User: What surface of the bacterial DUF1667 domain-containing protein does this nanobody cover?

Target: MQLVCIVCPNGCRLDVTREGEGVKVEGARCKRGVKFAEEETIRPMRTVTSSVKTTVKGWRVVPVRTDGEIPKDKIFHLMSLLKDVTVTTPLPIGSVVAENVFGSGVNVVTTADMEEENE

Starting nanobody: EVQLVESGGGLVRAGGSLRLSCAASLRSPNFVIISMGWFRQDPGKEREFVAAIGLGSGATSYPDSVKGRFTISKDNARNAVYLQMNNLKPEDTAVYYCAVSQQPLDSVESARYWGQGTQVTVSS

The predicted pose of the binder on its target:
Amino acid sequence: MQLVCIVCPNGCRLDVTREGEGVKVEGARCKRGVKFAEEETIRPMRTVTSSVKTTVKGWRVVPVRTDGEIPKDKIFHLMSLLKDVTVTTPLPIGSVVAENVFGSGVNVVTTADMEEENE
Amino acid sequence: EVQLVESGGGLVRAGGSLRLSCAASLRSPNFVIISMGWFRQDPGKEREFVAAIGLGSGATSYPDSVKGRFTISKDNARNAVYLQMNNLKPEDTAVYYCAVSQQPLDSVESARYWGQGTQVTVSS
């Protein structure tokens, strides 16, 4: 697994390999780069952007994002959950379409204002 | 801001069948329902999850206690869900509540709005 370290401006290229419960990190110039690689490999967290279906005239889909980070290994489950979402009325930007995903306190919110485009 | 109206409860002999209905009325256009389902409760006990269905995917979920006997279905045009209960047993006696959520419905905490409940009584 290859990563680019984001802890400092150097942008070190890291080679990360799993060994048992830990990781082997090569290419790090400092301990902060090693810690970054461990956290990304073991528990990577992501903000997710996607779209959901609508029946609103003029909108086949509406763009959405998570309003926080979720574990990378939950992204597939998030996409499955979003299949249950159909927006049937114009929503203002930031409207919640899925709440508290996986008990995390993170919501999925719209990133476009459907009401302004209906003007 | 979602109103839920249950119907179809009643008294039935063990081995019999009932079909519960729940219709949702959306008063707020900004509330997006992801999942609908059913819970049940005996007096003095906590509400127990019975069935859920995802309104887009149609994916269903049941606890082992009712799997194979109960079937949840949906009618999106009517904003309704139905619970077909077959081979009823006296331990199925309870008040049955409809629920809706903006997340997967699998616990009391995941439900956002509740119906008033309908009594199901199964006699020996």

Reply: It covers the target's helical Leu81 and Asp84 and the loop residues that follow, from Val85 to around Glu99. Numbering runs sequentially along each chain, not by an antibody scheme. All structures and outcomes here are computed from predicted interfaces, not measured.

User: What does the nanobody edit p.Phe31Tyr/p.Pro104Lys do? Phe31 in CDR1 has no steady contact, and Pro104 in CDR3 packs against target Leu81.

Reply: The pair outperforms the start in silico and becomes the current lead. Tyr31 makes no steady contact either, and Lys104 only grazes Leu81. Binder Gln102 gains packing on target Ala98, while binder Pro29 loses its packing on target Thr89. Neither edit can be credited alone.

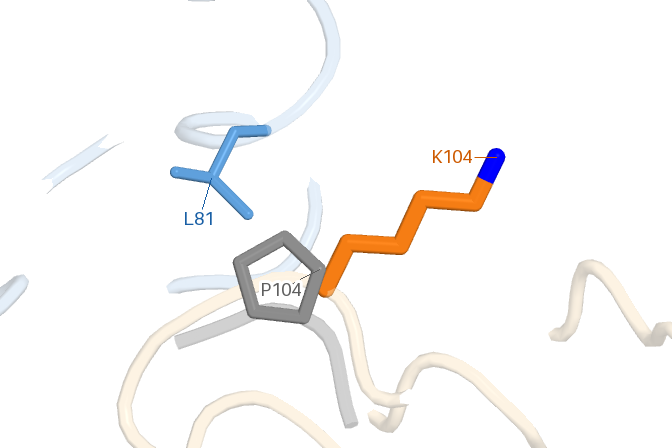
The p.Pro104Lys site beside target Leu81, with the old side chain gray, the new one orange and target residues blue. Dashes in these pictures mark polar contacts in a single prediction; the description keeps to bonds found in a majority of the models.

User: And p.Gly54Ala/p.Gln103Tyr? Gly54 in CDR2 brushes target Asp84, and Gln103 lightly touches target residues including Leu81, Glu99 and Asn100.

Reply: It underperforms the current lead by a wide margin, with no reliable pose predicted. Either larger side chain might crowd the interface.

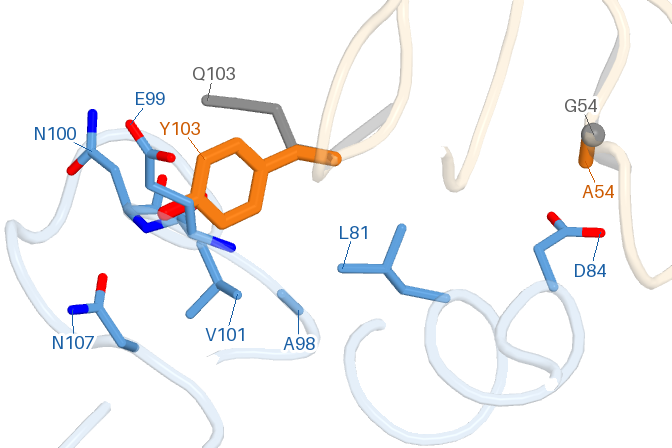
The p.Gly54Ala/p.Gln103Tyr variant overlaid on the earlier pose, near target Leu81, Asp84 and Glu99.

User: In p.Val32Leu/p.Gly56Ser, Val32 rests on target Val97, and Gly56's backbone hydrogen-bonds to target Asp84. What happens?

Reply: This pair also underperforms badly, and its placement is uncertain. Leucine may be too long for the Val97 contact, or serine may disturb a backbone shape that suits glycine.

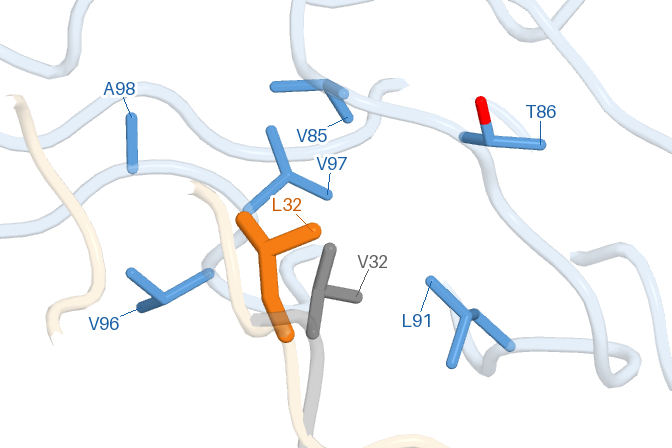
The p.Val32Leu edit overlaid on the earlier pose, near target Val85, Val96 and Val97.

User: What about p.Gly56Val/p.Ser57Asp? Both old residues hydrogen-bond to target Asp84, Ser57 through backbone and side chain.

Reply: The variant heavily underperforms, with no dependable pose. Aspartate could repel Asp84, and valine could strain the loop, but the effects cannot be separated.

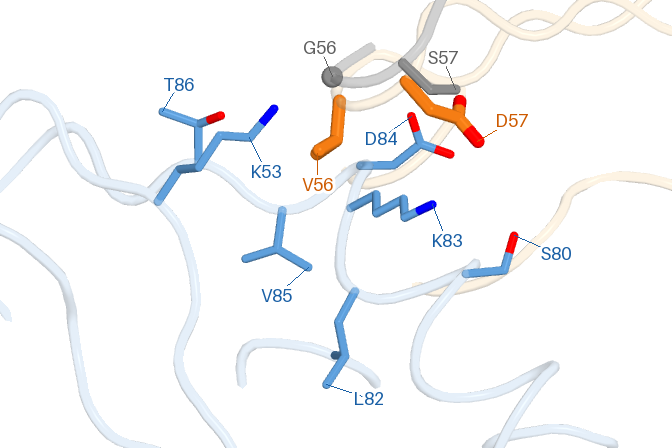
The p.Gly56Val/p.Ser57Asp variant overlaid on the earlier pose, near target Lys83, Asp84 and Val85.

User: How does p.Ser57Thr fare, at that same serine bonded to Asp84?

Reply: It outperforms the current lead and replaces it. Thr57 keeps both hydrogen bonds and adds packing on target Lys83 and Asp84, although binder Gln102 loses a backbone-to-backbone bond with target Glu99. Threonine probably helps by retaining the hydroxyl while adding a methyl group for packing.

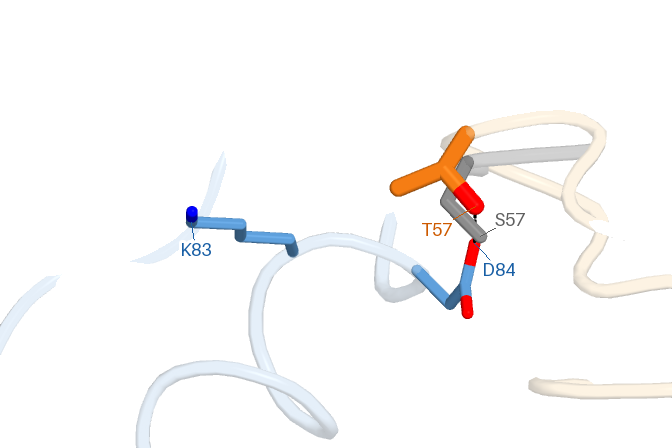
The p.Ser57Thr edit beside target Lys83 and Asp84.

User: What of p.Asn30Thr/p.Leu55Thr? Asn30 lies against target Leu91, and Leu55 skims target Asp84.

Reply: Together they underperform severely and yield no trustworthy pose. Threonine branches close to the backbone and might fit poorly at either site.

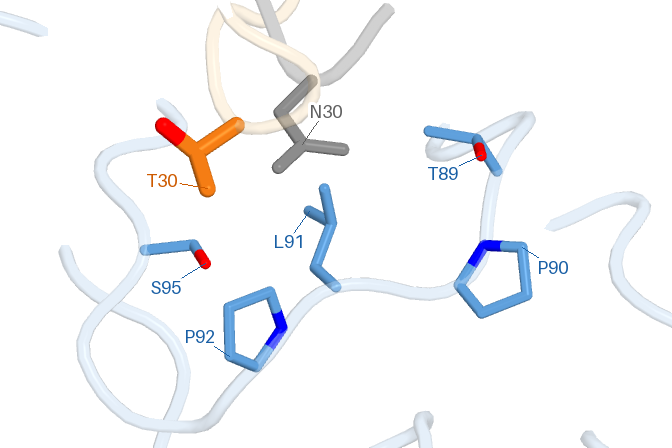
The p.Asn30Thr edit near target Thr89, Pro90 and Leu91.

User: Tyr31 makes only glancing contact with target Glu99. What does p.Tyr31Gly do?

Reply: It greatly underperforms. Gly31 just brushes target Val96, and binder Asn30 loses its packing on target Leu91. Binder Gln102 loses its packing on target Ala98 and trades its side-chain bond to Glu99's backbone for a backbone-to-backbone one. An aromatic ring here, phenylalanine or tyrosine, may brace the loops that do the touching.

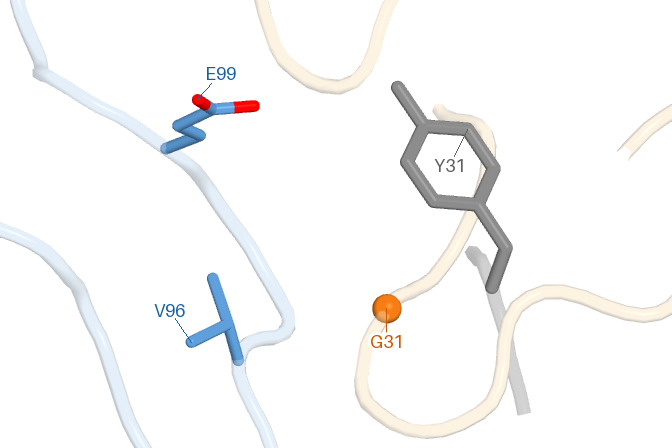
The p.Tyr31Gly edit near target Val96 and Glu99.

User: And p.Asn30Asp, at the asparagine against target Leu91?

Reply: This edit alone underperforms sharply, leaving the pose unresolved. The shape is nearly unchanged, so placing a charge against hydrophobic leucine is a plausible cost.

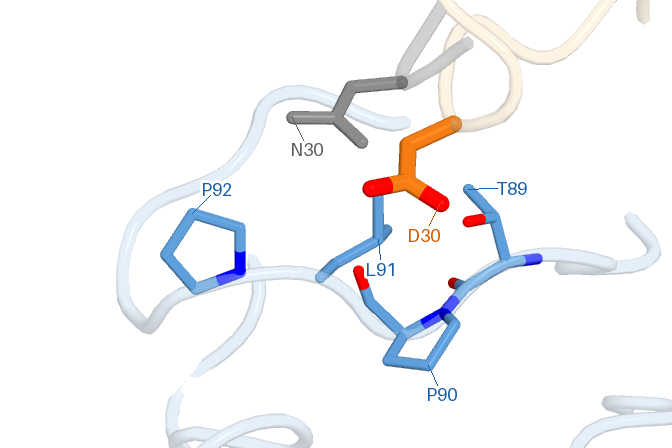
The p.Asn30Asp edit overlaid on the earlier pose, near target Thr89, Leu91 and Pro92.

User: What comes of p.Gly54Asp, at the glycine bordering target Asp84?

Reply: Again the variant underperforms by far, without a credible pose. Considering the earlier alanine variant too, there may be little room for a side chain, and this one adds negative charge near Asp84.

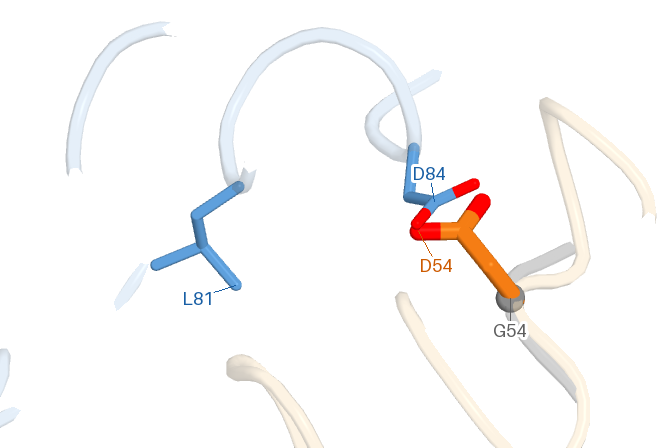
The p.Gly54Asp edit overlaid on the earlier pose, near target Leu81 and Asp84.

User: How about p.Gly56Tyr/p.Thr57Ala? Both old residues hydrogen-bond to target Asp84, and Thr57 also packs on it and on target Lys83.

Reply: They underperform markedly, with no convincing placement. Alanine removes the bonding hydroxyl, and tyrosine puts a ring where there was no side chain. Either could be responsible.

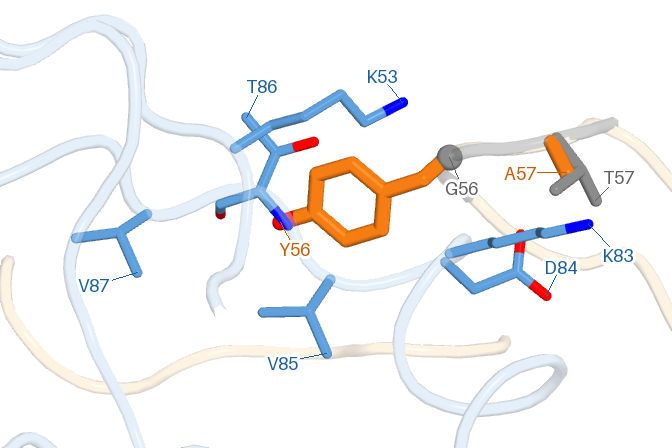
The p.Gly56Tyr/p.Thr57Ala variant overlaid on the earlier pose, near target Lys83, Asp84 and Thr86.

User: Consider p.Leu55Phe/p.Arg112Asp. Leu55 hardly touches target Asp84, while Arg112 in CDR3 forms a salt bridge with target Glu99.

Reply: The combination underperforms drastically, and no pose is predicted with confidence. Turning a favorable charge pair into two acids is the likelier cause, though phenylalanine's part is not isolated.

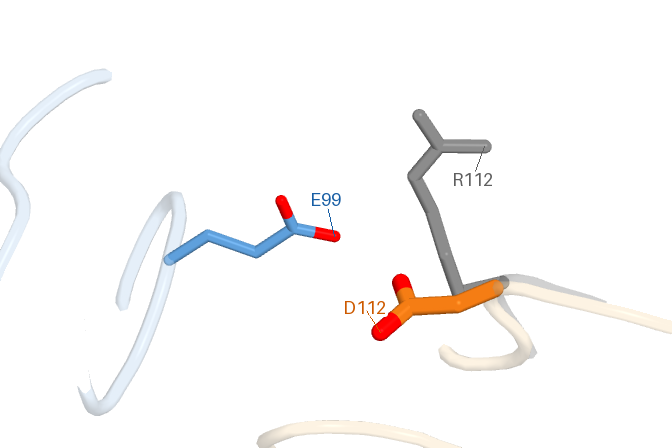
The p.Arg112Asp edit overlaid on the earlier pose, near target Glu99.

User: What does p.Ile34Val/p.Leu55Tyr give? Ile34 in CDR1 packs against target Leu81, Asp84, Val85 and Ala98, and Leu55 grazes Asp84.

Reply: This pair outperforms the current lead and is carried forward. Val34 keeps those contacts except Ala98, and Tyr55 still only grazes Asp84. The contacts do not explain the gain or show which edit supplies it.

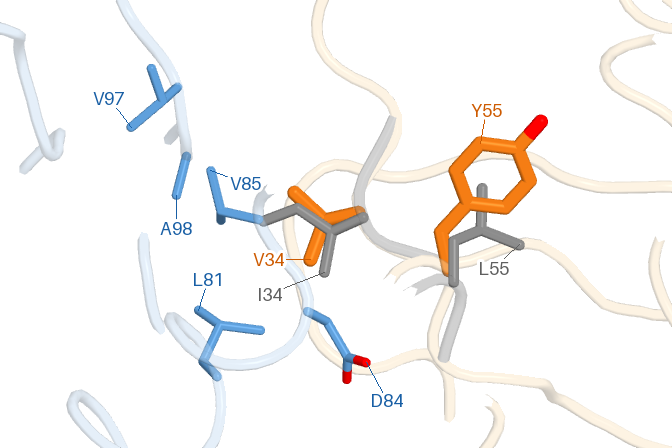
The p.Ile34Val/p.Leu55Tyr edits near target Leu81, Asp84 and Val85.

User: And p.Ser107Thr, at a CDR3 serine with no steady target contact?

Reply: It performs about level with the current lead and is not kept. Thr107 has no steady contact either, which probably explains the small difference.

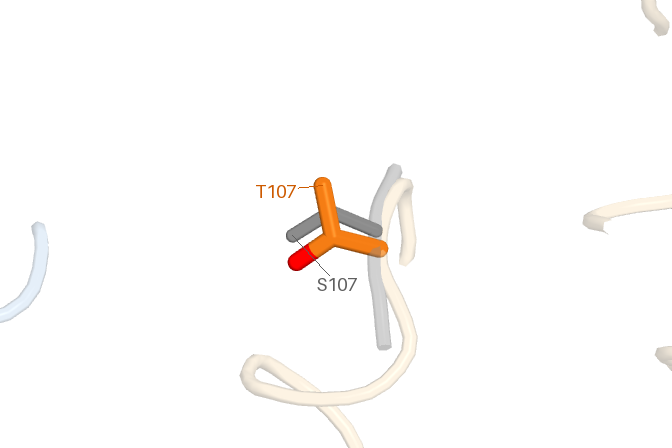
The p.Ser107Thr edit, with no target residue close enough to draw.

User: What does p.Arg112Tyr do to the arginine paired with target Glu99?

Reply: It underperforms substantially. Tyr112 packs on Glu99 and hydrogen-bonds to its backbone, but the salt bridge is gone. Together with the aspartate variant, this suggests that positive charge matters more here than added contact.

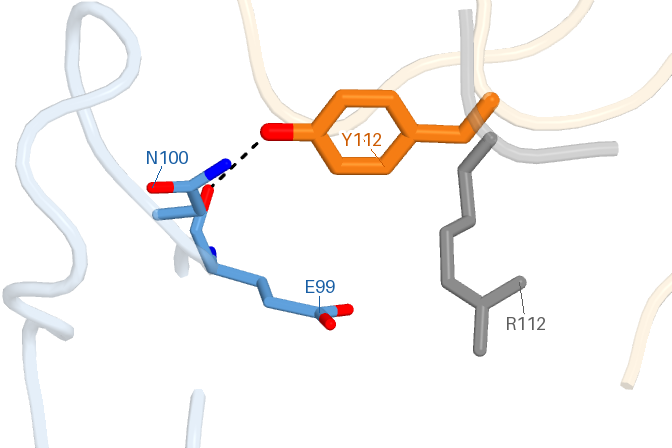
The p.Arg112Tyr edit beside target Glu99 and Asn100.

User: How does p.Gly54Leu/p.Gly56Ser turn out? Gly54 borders target Asp84, and Gly56 bonds to it through the backbone.

Reply: The result strongly underperforms, with no reliable pose. Every variant replacing either glycine has fared this way, suggesting that CDR2 needs their small size or flexibility, though Gly56 is never changed alone.

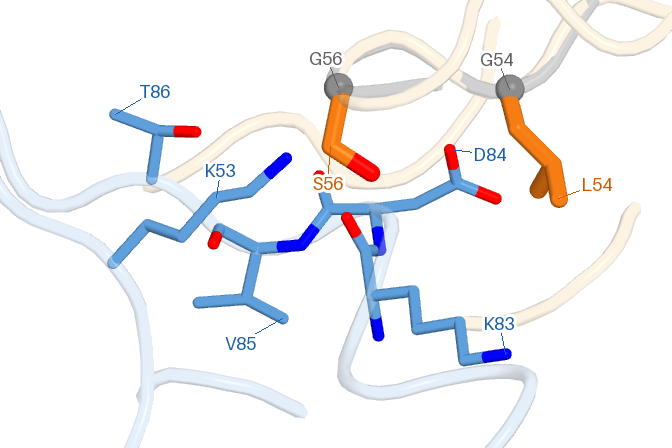
The p.Gly54Leu/p.Gly56Ser variant overlaid on the earlier pose, near target Lys83, Asp84 and Val85.

User: What about p.Pro29Ser? Pro29 in CDR1 now only brushes target Thr89.

Reply: Serine outperforms proline, giving a new current lead. Ser29 has no steady contact, but binder Tyr55 now packs on target Thr86, and binder Gln102 packs on target Val97 and hydrogen-bonds to the backbone of target Val96. Removing the rigid proline may let the loops settle more closely.

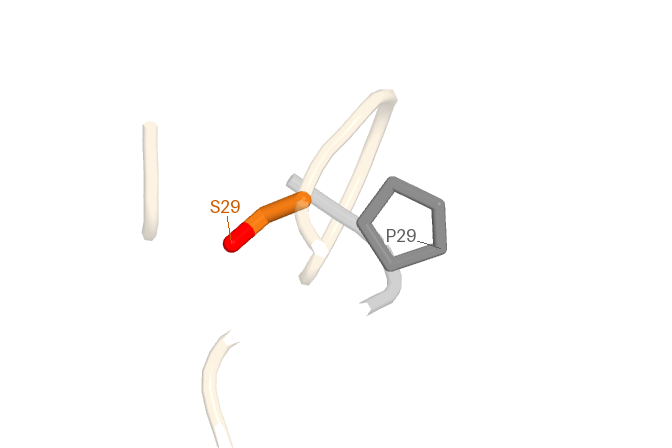
The p.Pro29Ser edit, with no target residue close enough to draw.

User: And p.Val34Leu/p.Gly58Thr? Val34 sits on target Leu81, Asp84 and Val85, and Gly58 in CDR2 lightly touches Asp84.

Reply: This round's variant underperforms by a large margin, and its pose is uncertain. Position 34 may prefer the branching near the backbone that isoleucine and valine share, or threonine may crowd CDR2.

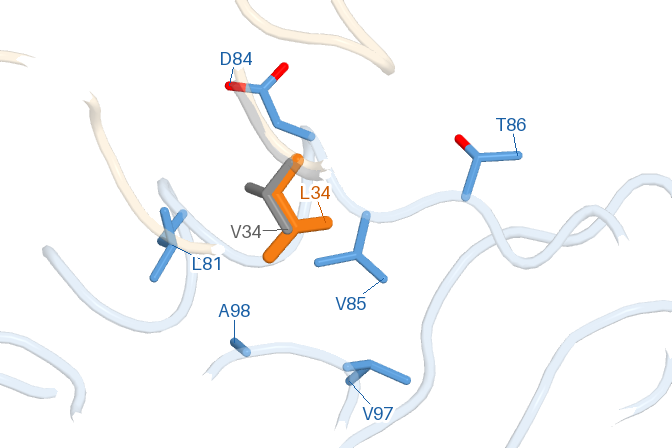
The p.Val34Leu edit overlaid on the earlier pose, near target Leu81, Val85 and Ala98.

User: Which design is best overall?

Reply: The current lead, carrying p.Pro29Ser/p.Phe31Tyr/p.Ile34Val/p.Leu55Tyr/p.Ser57Thr/p.Pro104Lys. It far outperforms the start in silico and has a confidently predicted interface, though whether it really binds is unknown.

Final nanobody: EVQLVESGGGLVRAGGSLRLSCAASLRSSNYVIVSMGWFRQDPGKEREFVAAIGYGTGATSYPDSVKGRFTISKDNARNAVYLQMNNLKPEDTAVYYCAVSQQKLDSVESARYWGQGTQVTVSS

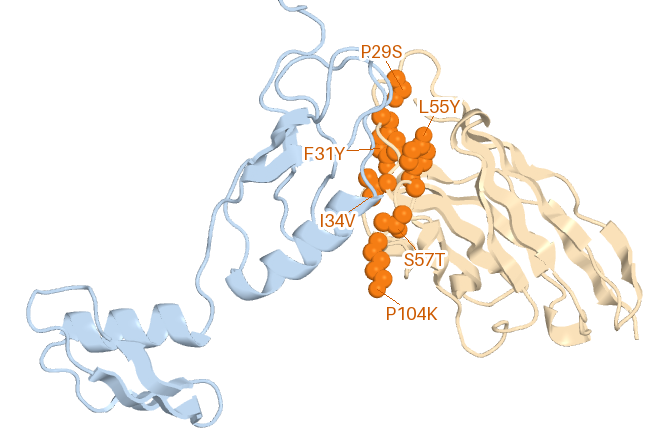
The whole final complex, with the target pale blue, the binder pale orange and side chains that differ from the start as orange spheres.

User: So what does this target want from a binder?

Reply: At target Asp84, the predictions favor backbone hydrogen bonds from binder Gly56 and Thr57, plus a small hydroxyl side chain at 57, where threonine also packs on target Lys83. At target Glu99, they favor the positive charge of binder Arg112. Nearby, the amide of binder Gln102 bonds to the target backbone at Val96 and Glu99, and binder Gln103 bonds to the backbone of target Asn100.

The hydrophobic surface is met by compact binder residues: Val34 on target Leu81 and Val85, Val32 on target Val97, and neutral Asn30 on target Leu91. Binder Tyr55 adds packing on target Thr86. An aromatic at binder position 31 and serine rather than proline at 29 seem to help indirectly.

The predictions argue against acidic residues facing target Asp84, Glu99 or Leu91, against losing the binder's arginine at 112 or ring at 31, and against replacing binder Gly54. On evidence from paired edits only, they also discourage replacing binder Gly56 or Gly58, or putting leucine at 32 or 34.